Scientist: The target is a helix-turn-helix domain containing protein.

Target sequence: MSPQAQKLLKYLKKHKKIQPLEALKELGIYRLSARILDLRNDGISITTNRIQVKNRQKEICVVAEYKLEAR

Starting minibinder: QKLYSREEASALIRELMQAFYGYDPNKASKEEKKKFEELHQLISRGILEQLGGKPATMDEIIKHFAELMSELAGNEPAIAAAIKKVKAKQ

Predicted structure:
């Protein structure tokens, strides 16, 4: 498991959820989706939710939110 | 093929972000300017780290911009449009 994947797992155990901007800002993870795949390949149960947000032009953007599942 | 310094790469990333977000600094509120500048610093830092802090070509900077924005916002048509618009200016 890579150092970035280990940091991500530690963060998820503490905070339960993460979005891509949080991962870049807090963990320096540039490609969150790839690190989530790494955790899933190691048997970690993570769900993906799609969250709608408005940008400054009030356009709707869809971002991923990843949630650690208890089992 | 031009090699962009850190400052030049930061300026190019700002142009890409302005095109992507439709940001006009002359019409933005104080709050909008603050949020844009914070996001620009975060995005520029991420891209410059991927480039190893070295001078890079425009295509290298754009590649990393596209990859990062795909992760952050997921709006591939808007990413492509922003890239096209900024490349046309060069």
């Amino acid at each position: 498991m890579s150092p970035q994947a280990q940091k991500l797992l530690k963060y998820l155990k503490k905070h339960k959820k993460i979005q891509p901007l949080e991962a870049l800002k807090e963990l320096g993870i540039y490609r969150l989706s790839a690190r989530i795949l790494d955790l899933r390949n190691d048997g970690i149960s993570i769900t993906t939710n799609r969250i709608q947000v408005k940008n400054r032009q009030k356009e709707i953007c869809v971002v991923a939110e990843y949630k650690l599942e208890a089992r | 093929q031009k090699l962009y310094s850190r400052e030049e790469a930061s300026a190019l990333i700002r142009e890409l972000m302005q095109a992507f977000y439709g940001y006009d600094p002359n019409k933005a509120s104080k709050e909008e300017k603050k949020k844009f500048e914070e996001l620009h610093q975060l995005i520029s830092r991420g891209i410059l780290e991927q480039l190893g802090g070295k001078p890079a070509t425009m295509d290298e900077i754009i590649k990393h911009f596209a990859e990062l924005m795909s992760e952050l916002a997921g709006n591939e048509p808007a990413i492509a449009a922003a890239i096209k618009k900024v490349k046309a200016k060069q």

All structures and binding effects here are computed predictions, not measurements.

What does K33→E in the binder's helix 2 do?

Colleague: Predicted affinity is essentially unchanged. Neither lysine nor glutamate keeps a lasting contact with the target, which probably explains why reversing the charge matters so little. The starting design remains the incumbent.

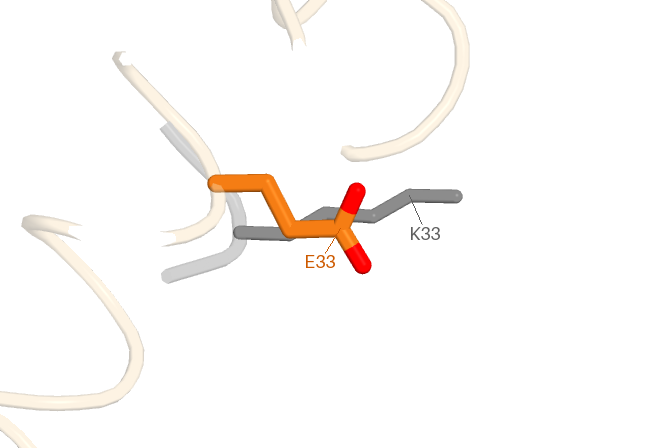
K33→E, with the old side chain gray and the new one orange; target residues, blue in close-ups, are too distant to appear here. Each close-up shows one of several predicted models, with close polar atoms joined by dashes; the description keeps to bonds found in a majority of the models.

Scientist: How about H64→L, in helix 3?

Colleague: That substitution is favored by the calculation. Leucine retains histidine's backbone hydrogen bond to target Y30 and also rests against that tyrosine, while binder Q50 gains a hydrogen bond to target R31. A nonpolar side chain plausibly makes a better neighbor for the aromatic ring. L64 is carried forward.

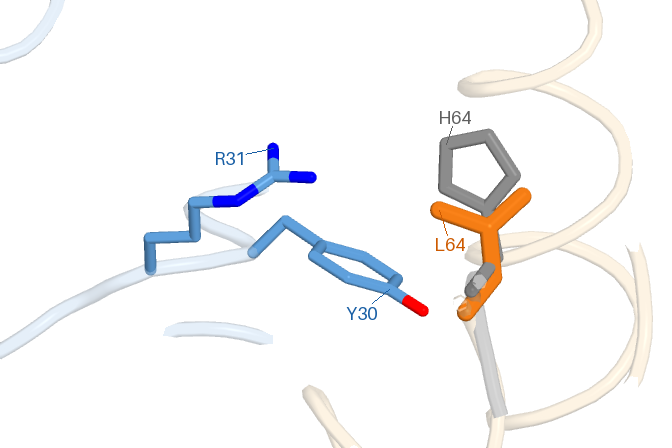
H64→L beside target Y30 and R31.

Scientist: What happens with Y21→R, in helix 1?

Colleague: The calculation has no real preference. In the incumbent, Y21 has no persistent target partner. Arginine makes a backbone hydrogen bond to target Q57, but binder L39 and L42 lose touch with target L21. The gain and losses may offset each other, and Y21 stays.

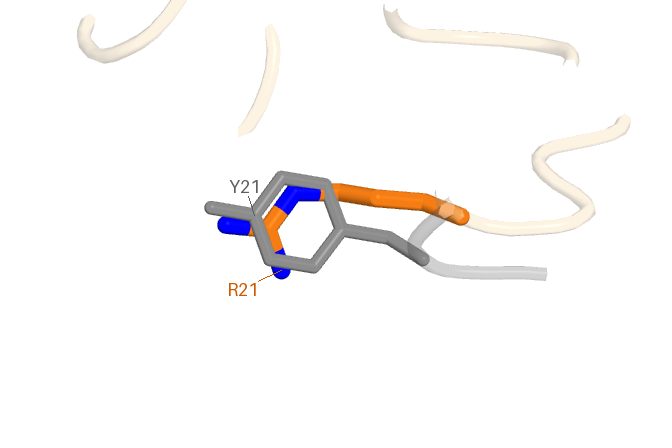
Y21→R, with no target residue near enough to be drawn.

Scientist: And I47→L, in helix 2?

Colleague: This variant is predicted to bind more weakly. Both isomers lie against target Y30, but with leucine, binder L39 and L42 no longer meet target L21. Moving the side chain's branch point may alter how the helix sits on the target. The incumbent keeps I47.

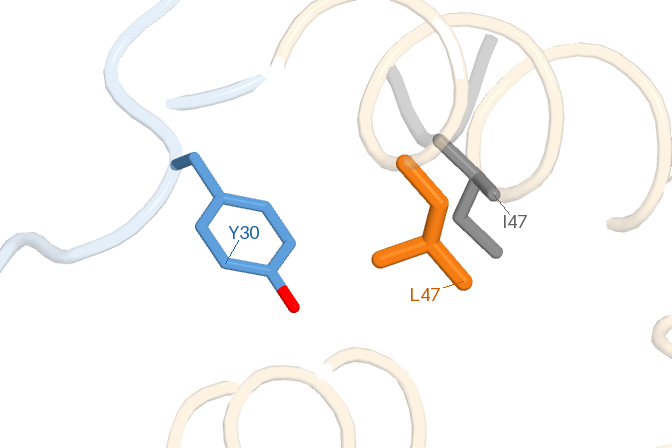
I47→L next to target Y30.

Scientist: What comes of E71→N, in helix 3?

Colleague: It is strongly disfavored by the calculation. E71 lies along target R31 and hydrogen bonds to the backbone of target L32 and S33, as well as to the S33 side chain. Asparagine is shorter and neutral, so it probably cannot reproduce that network. However, the variant has no reliably modeled placement, leaving its contacts unknown. E71 stays.

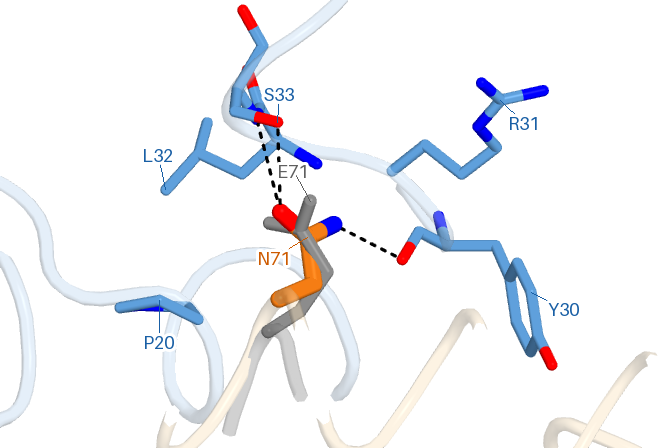
E71→N with target P20, Y30, R31, L32 and S33.

Scientist: How does L72→V fare, also in helix 3?

Colleague: It is expected to enhance affinity greatly. Leucine touches target P20 and L21, whereas valine touches only L21. Binder E71 now reaches target P20, and binder L42 loses target L21. The contacts alone don't explain so large a gain, though a smaller side chain may let the helix settle more comfortably in a tight space. V72 joins L64 in the incumbent.

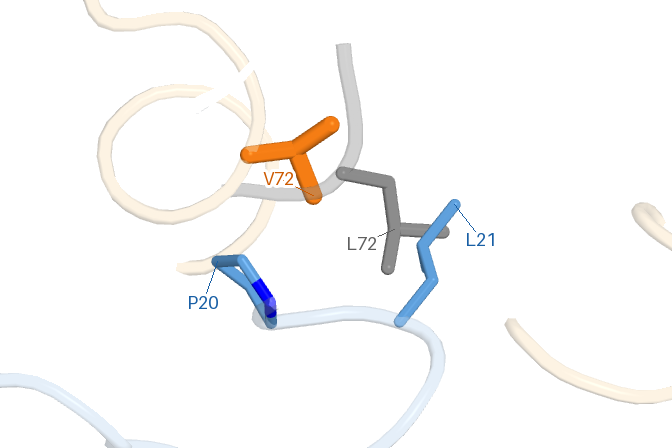
L72→V alongside target P20 and L21.

Scientist: What about Q50→L, in helix 2?

Colleague: The variant is predicted to bind much more weakly. Leucine still meets target Y30 but cannot make glutamine's hydrogen bond to target R31. The binder shifts, and its I47 and L64 both lose their hold on Y30. That suggests the glutamine amide helps position this whole patch, and Q50 is retained.

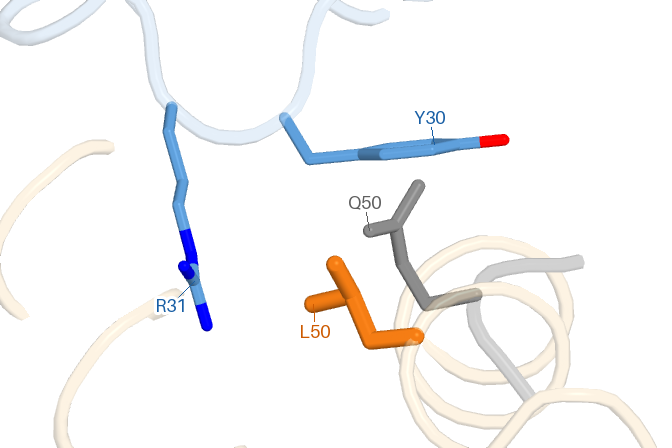
Q50→L near target Y30 and R31.

Scientist: And E32→Q, in the same helix?

Colleague: Expected affinity stays about level. Glutamate only grazes target R56, and glutamine has no consistent partner, although binder L42 regains target L21. The charge at this peripheral position seems to contribute little. The incumbent is unchanged.

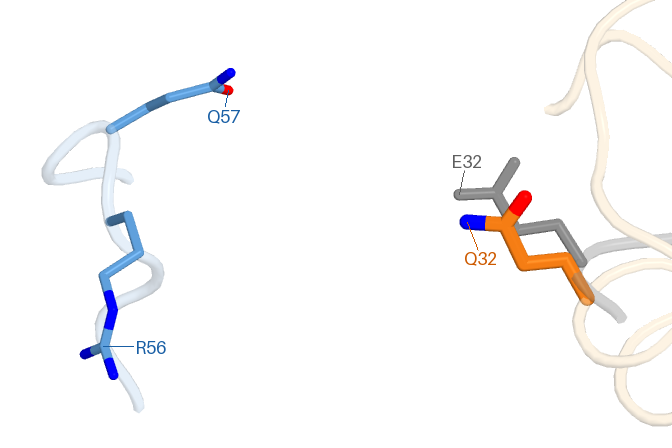
E32→Q with target R56 and Q57.

Scientist: What does L68→I do in helix 3?

Colleague: It is expected to reduce affinity. Either residue nestles against target L24 and Y30, while contact with target P20 passes from binder E71 to V72. Those small differences don't clearly account for the result. Isoleucine branches closer to the backbone and may fit this spot less well, so L68 stays.

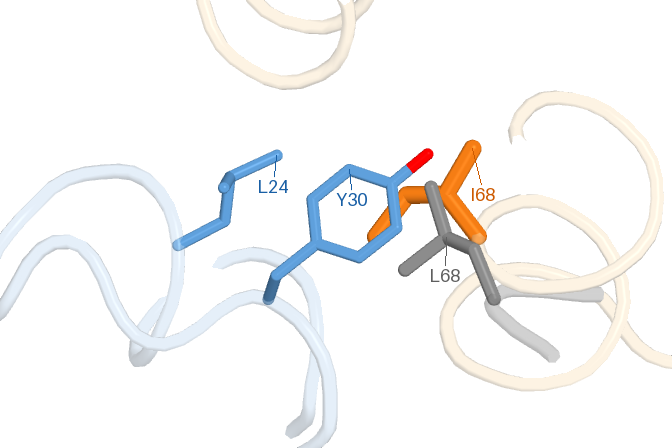
L68→I beside target L24 and Y30.

Scientist: Back in helix 2, how does Q50→R fare?

Colleague: The calculation disfavors it heavily. Arginine preserves the contact with target Y30, but puts a positive charge near target R31, where glutamine offers a hydrogen bond. Binder L42 regains target L21, and binder E71 loses target P20. Repulsion probably contributes, yet neutral leucine also fares badly here, so the missing hydrogen bond is a likely common cause. Q50 remains.

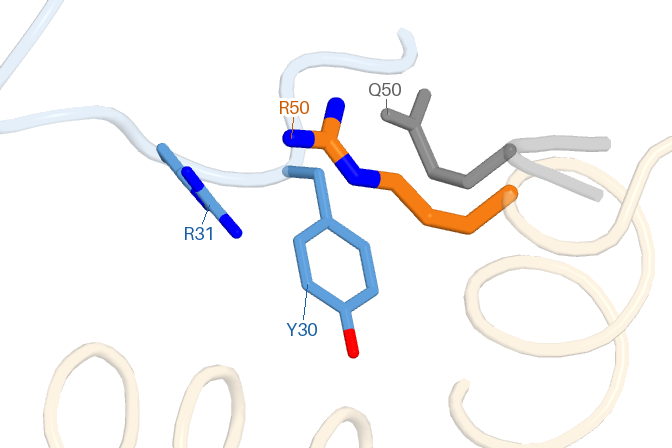
Q50→R alongside target Y30 and R31.

Scientist: What happens with V72→W, in helix 3?

Colleague: Much weaker binding is predicted. Tryptophan spreads across target P20, L21 and L24, where valine meets just L21. Binder E32 moves against target R56, while binder L39 leaves target L21. Touching more of the target need not mean fitting it better, and the bulky ring probably crowds this site. The incumbent keeps V72.

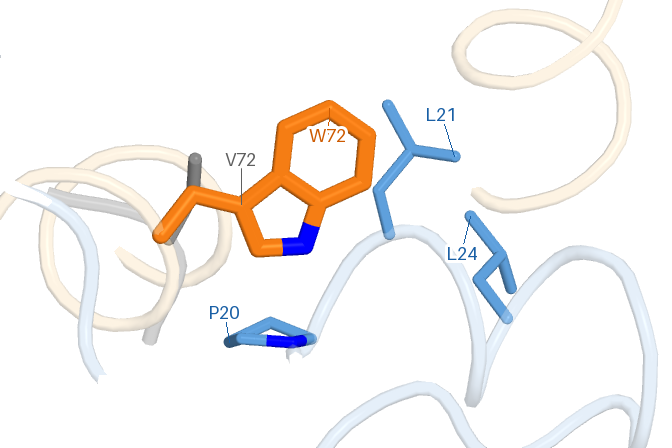
V72→W with target P20, L21 and L24.

Scientist: And E71→S, next door?

Colleague: This substitution is expected to reduce affinity. Serine merely brushes target P20 and A64, giving up glutamate's contact with target R31 and its hydrogen bonds to L32 and S33. Together with asparagine, it suggests that polarity alone is insufficient. Glutamate's reach and negative charge probably suit the start of this target helix, where backbone NH groups tend to lack partners. E71 is kept.

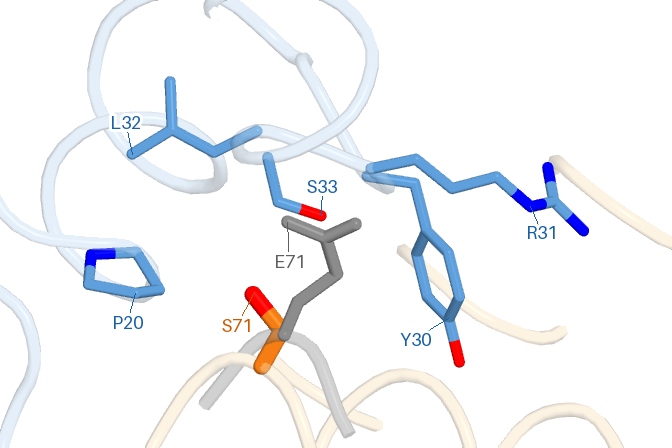
E71→S near target P20, Y30, R31, L32 and S33.

Scientist: What comes of A73→L, in helix 3?

Colleague: It is neither favored nor disfavored by the calculation. Alanine lightly touches V62 on a target strand, and the leucine variant forms a hydrogen bond with it between the two backbones. The larger side chain gains no steady contact of its own, which may be why little changes. A73 stays in the incumbent.

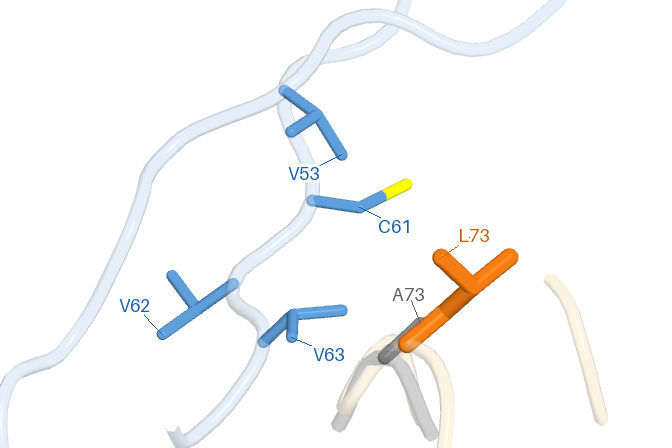
A73→L, with the old binder overlaid on the new pose, beside target V53, C61, V62 and V63.

Scientist: How about A73→F at that position?

Colleague: That variant is predicted to bind more tightly. In place of alanine's glancing contact with target V62, phenylalanine lies against target C61 and V63. Binder V72 also gains target V63, binder L68 gains target L21, and binder E32 meets target R56. Meanwhile, binder L39 and E71 lose target L21 and P20, respectively. The broad ring seems to cover a nonpolar patch on the strand that leucine does not engage. F73 is carried forward with L64 and V72.

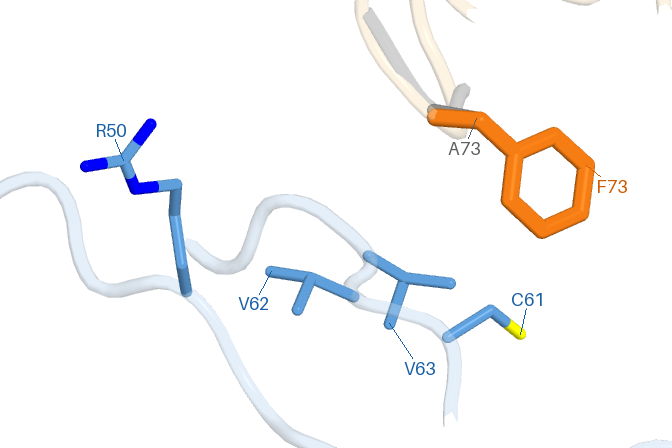
A73→F with target R50, C61, V62 and V63.

Scientist: What does F73→E do from there?

Colleague: Affinity is expected to fall. Glutamate still reaches target C61 but loses V63. Binder V72 also loses target V63, and binder L39 replaces L68 against target L21. A carboxylate is presumably a poorer match than an aromatic ring for this hydrophobic surface, so F73 stays.

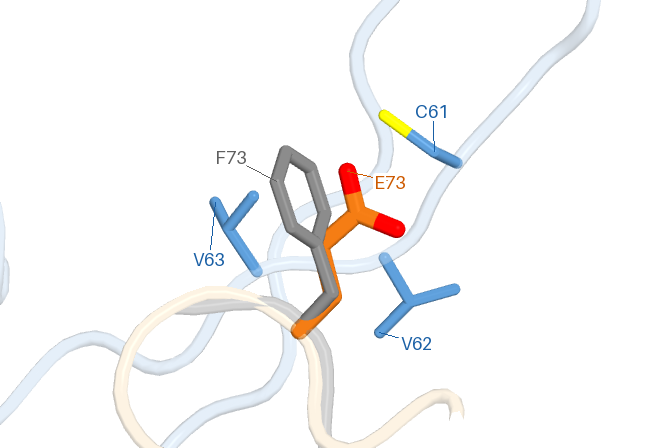
F73→E next to target C61, V62 and V63.

Scientist: And L64→D, earlier in helix 3?

Colleague: It is sharply disfavored by the calculation. Aspartate keeps neither leucine's nonpolar contact nor its backbone hydrogen bond with target Y30. The binder repositions: its I47 and Q50 leave Y30, and its L68 leaves target L21. New contacts from binder F73 to target L21 and binder N75 to target C61 do not compensate. A short, charged side chain probably sits poorly beside the tyrosine ring, and aspartate is also a poor helix former. L64 remains.

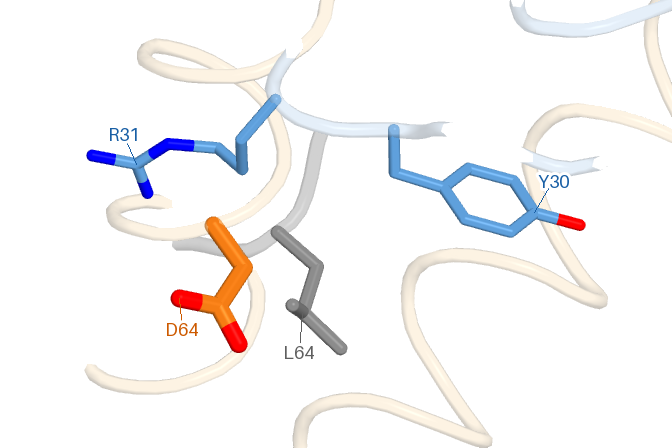
L64→D with target Y30 and R31.

Scientist: With F73 present, what does V72→L do?

Colleague: Restoring leucine is expected to reduce affinity substantially. Valine now touches target L21 and V63 and shares a main-chain hydrogen bond with target A64. Leucine instead meets target P20, L21 and L24, while binder L68 loses target L21 and binder F73 loses target V63. As with tryptophan, extra bulk seems to hinder the fit. V72 is retained.

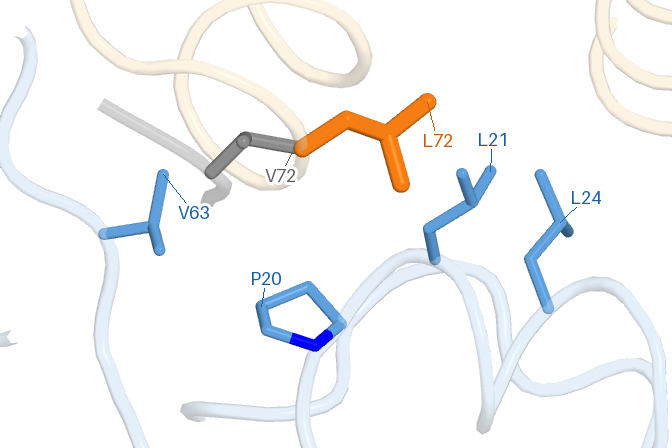
V72→L beside target P20, L21, L24 and V63.

Scientist: How does E67→G fare, in helix 3?

Colleague: The variant is predicted to bind far more weakly. Glutamate forms a salt bridge with target R31, which glycine hardly reaches. Losing that charge pair is the likely cause, and glycine's flexibility may also loosen the helix. E67 stays.

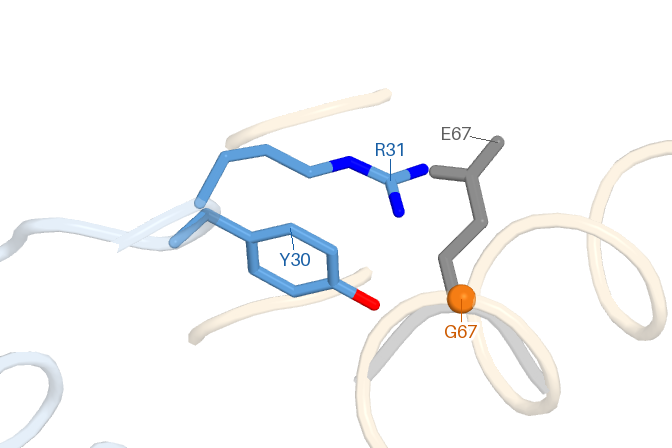
E67→G near target Y30 and R31.

Scientist: Which design comes out best overall?

Colleague: The incumbent carrying H64→L, L72→V and A73→F. It is predicted to bind far more tightly than the starting design, and its interface is modeled with confidence.

Its sequence is: QKLYSREEASALIRELMQAFYGYDPNKASKEEKKKFEELHQLISRGILEQLGGKPATMDEIIKLFAELMSEVFGNEPAIAAAIKKVKAKQ

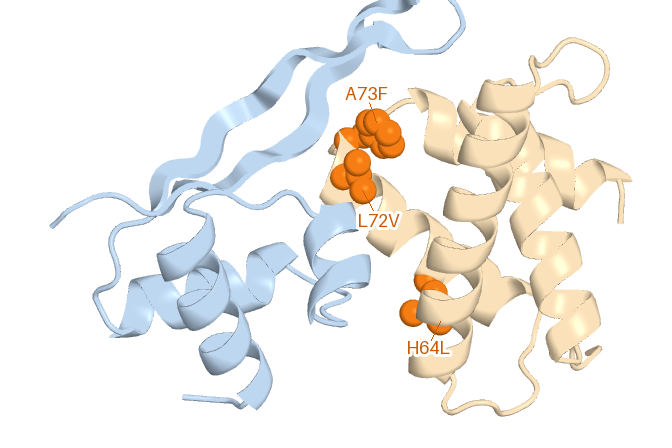
The whole final complex, with the target pale blue, the binder pale orange and the side chains that differ from the start as orange spheres.

Scientist: So what does this target want from a binder?

Colleague: The predictions favor an interface carried by binder helix 3 with support from helix 2. Around target Y30, they prefer nonpolar side chains of particular shapes: isoleucine at binder position 47 and leucine at 64 and 68. Binder L42 and L68 also cover target L21 and L24.

Target R31 is best served by a hydrogen bond from binder Q50 and a salt bridge from binder E67, while binder E71 supplies the long acidic side chain that reaches target L32 and S33. Toward the target strand, the calculation favors a compact valine at binder position 72 and an aromatic phenylalanine at 73. The substitutions at binder positions 21, 32 and 33 make little difference.

In the binder, the predictions argue against extra bulk at 72, acidic residues at 64 or 73, leucine or a positive charge at 50, shortening the glutamates at 67 and 71, and treating leucine and isoleucine as interchangeable at 47 or 68.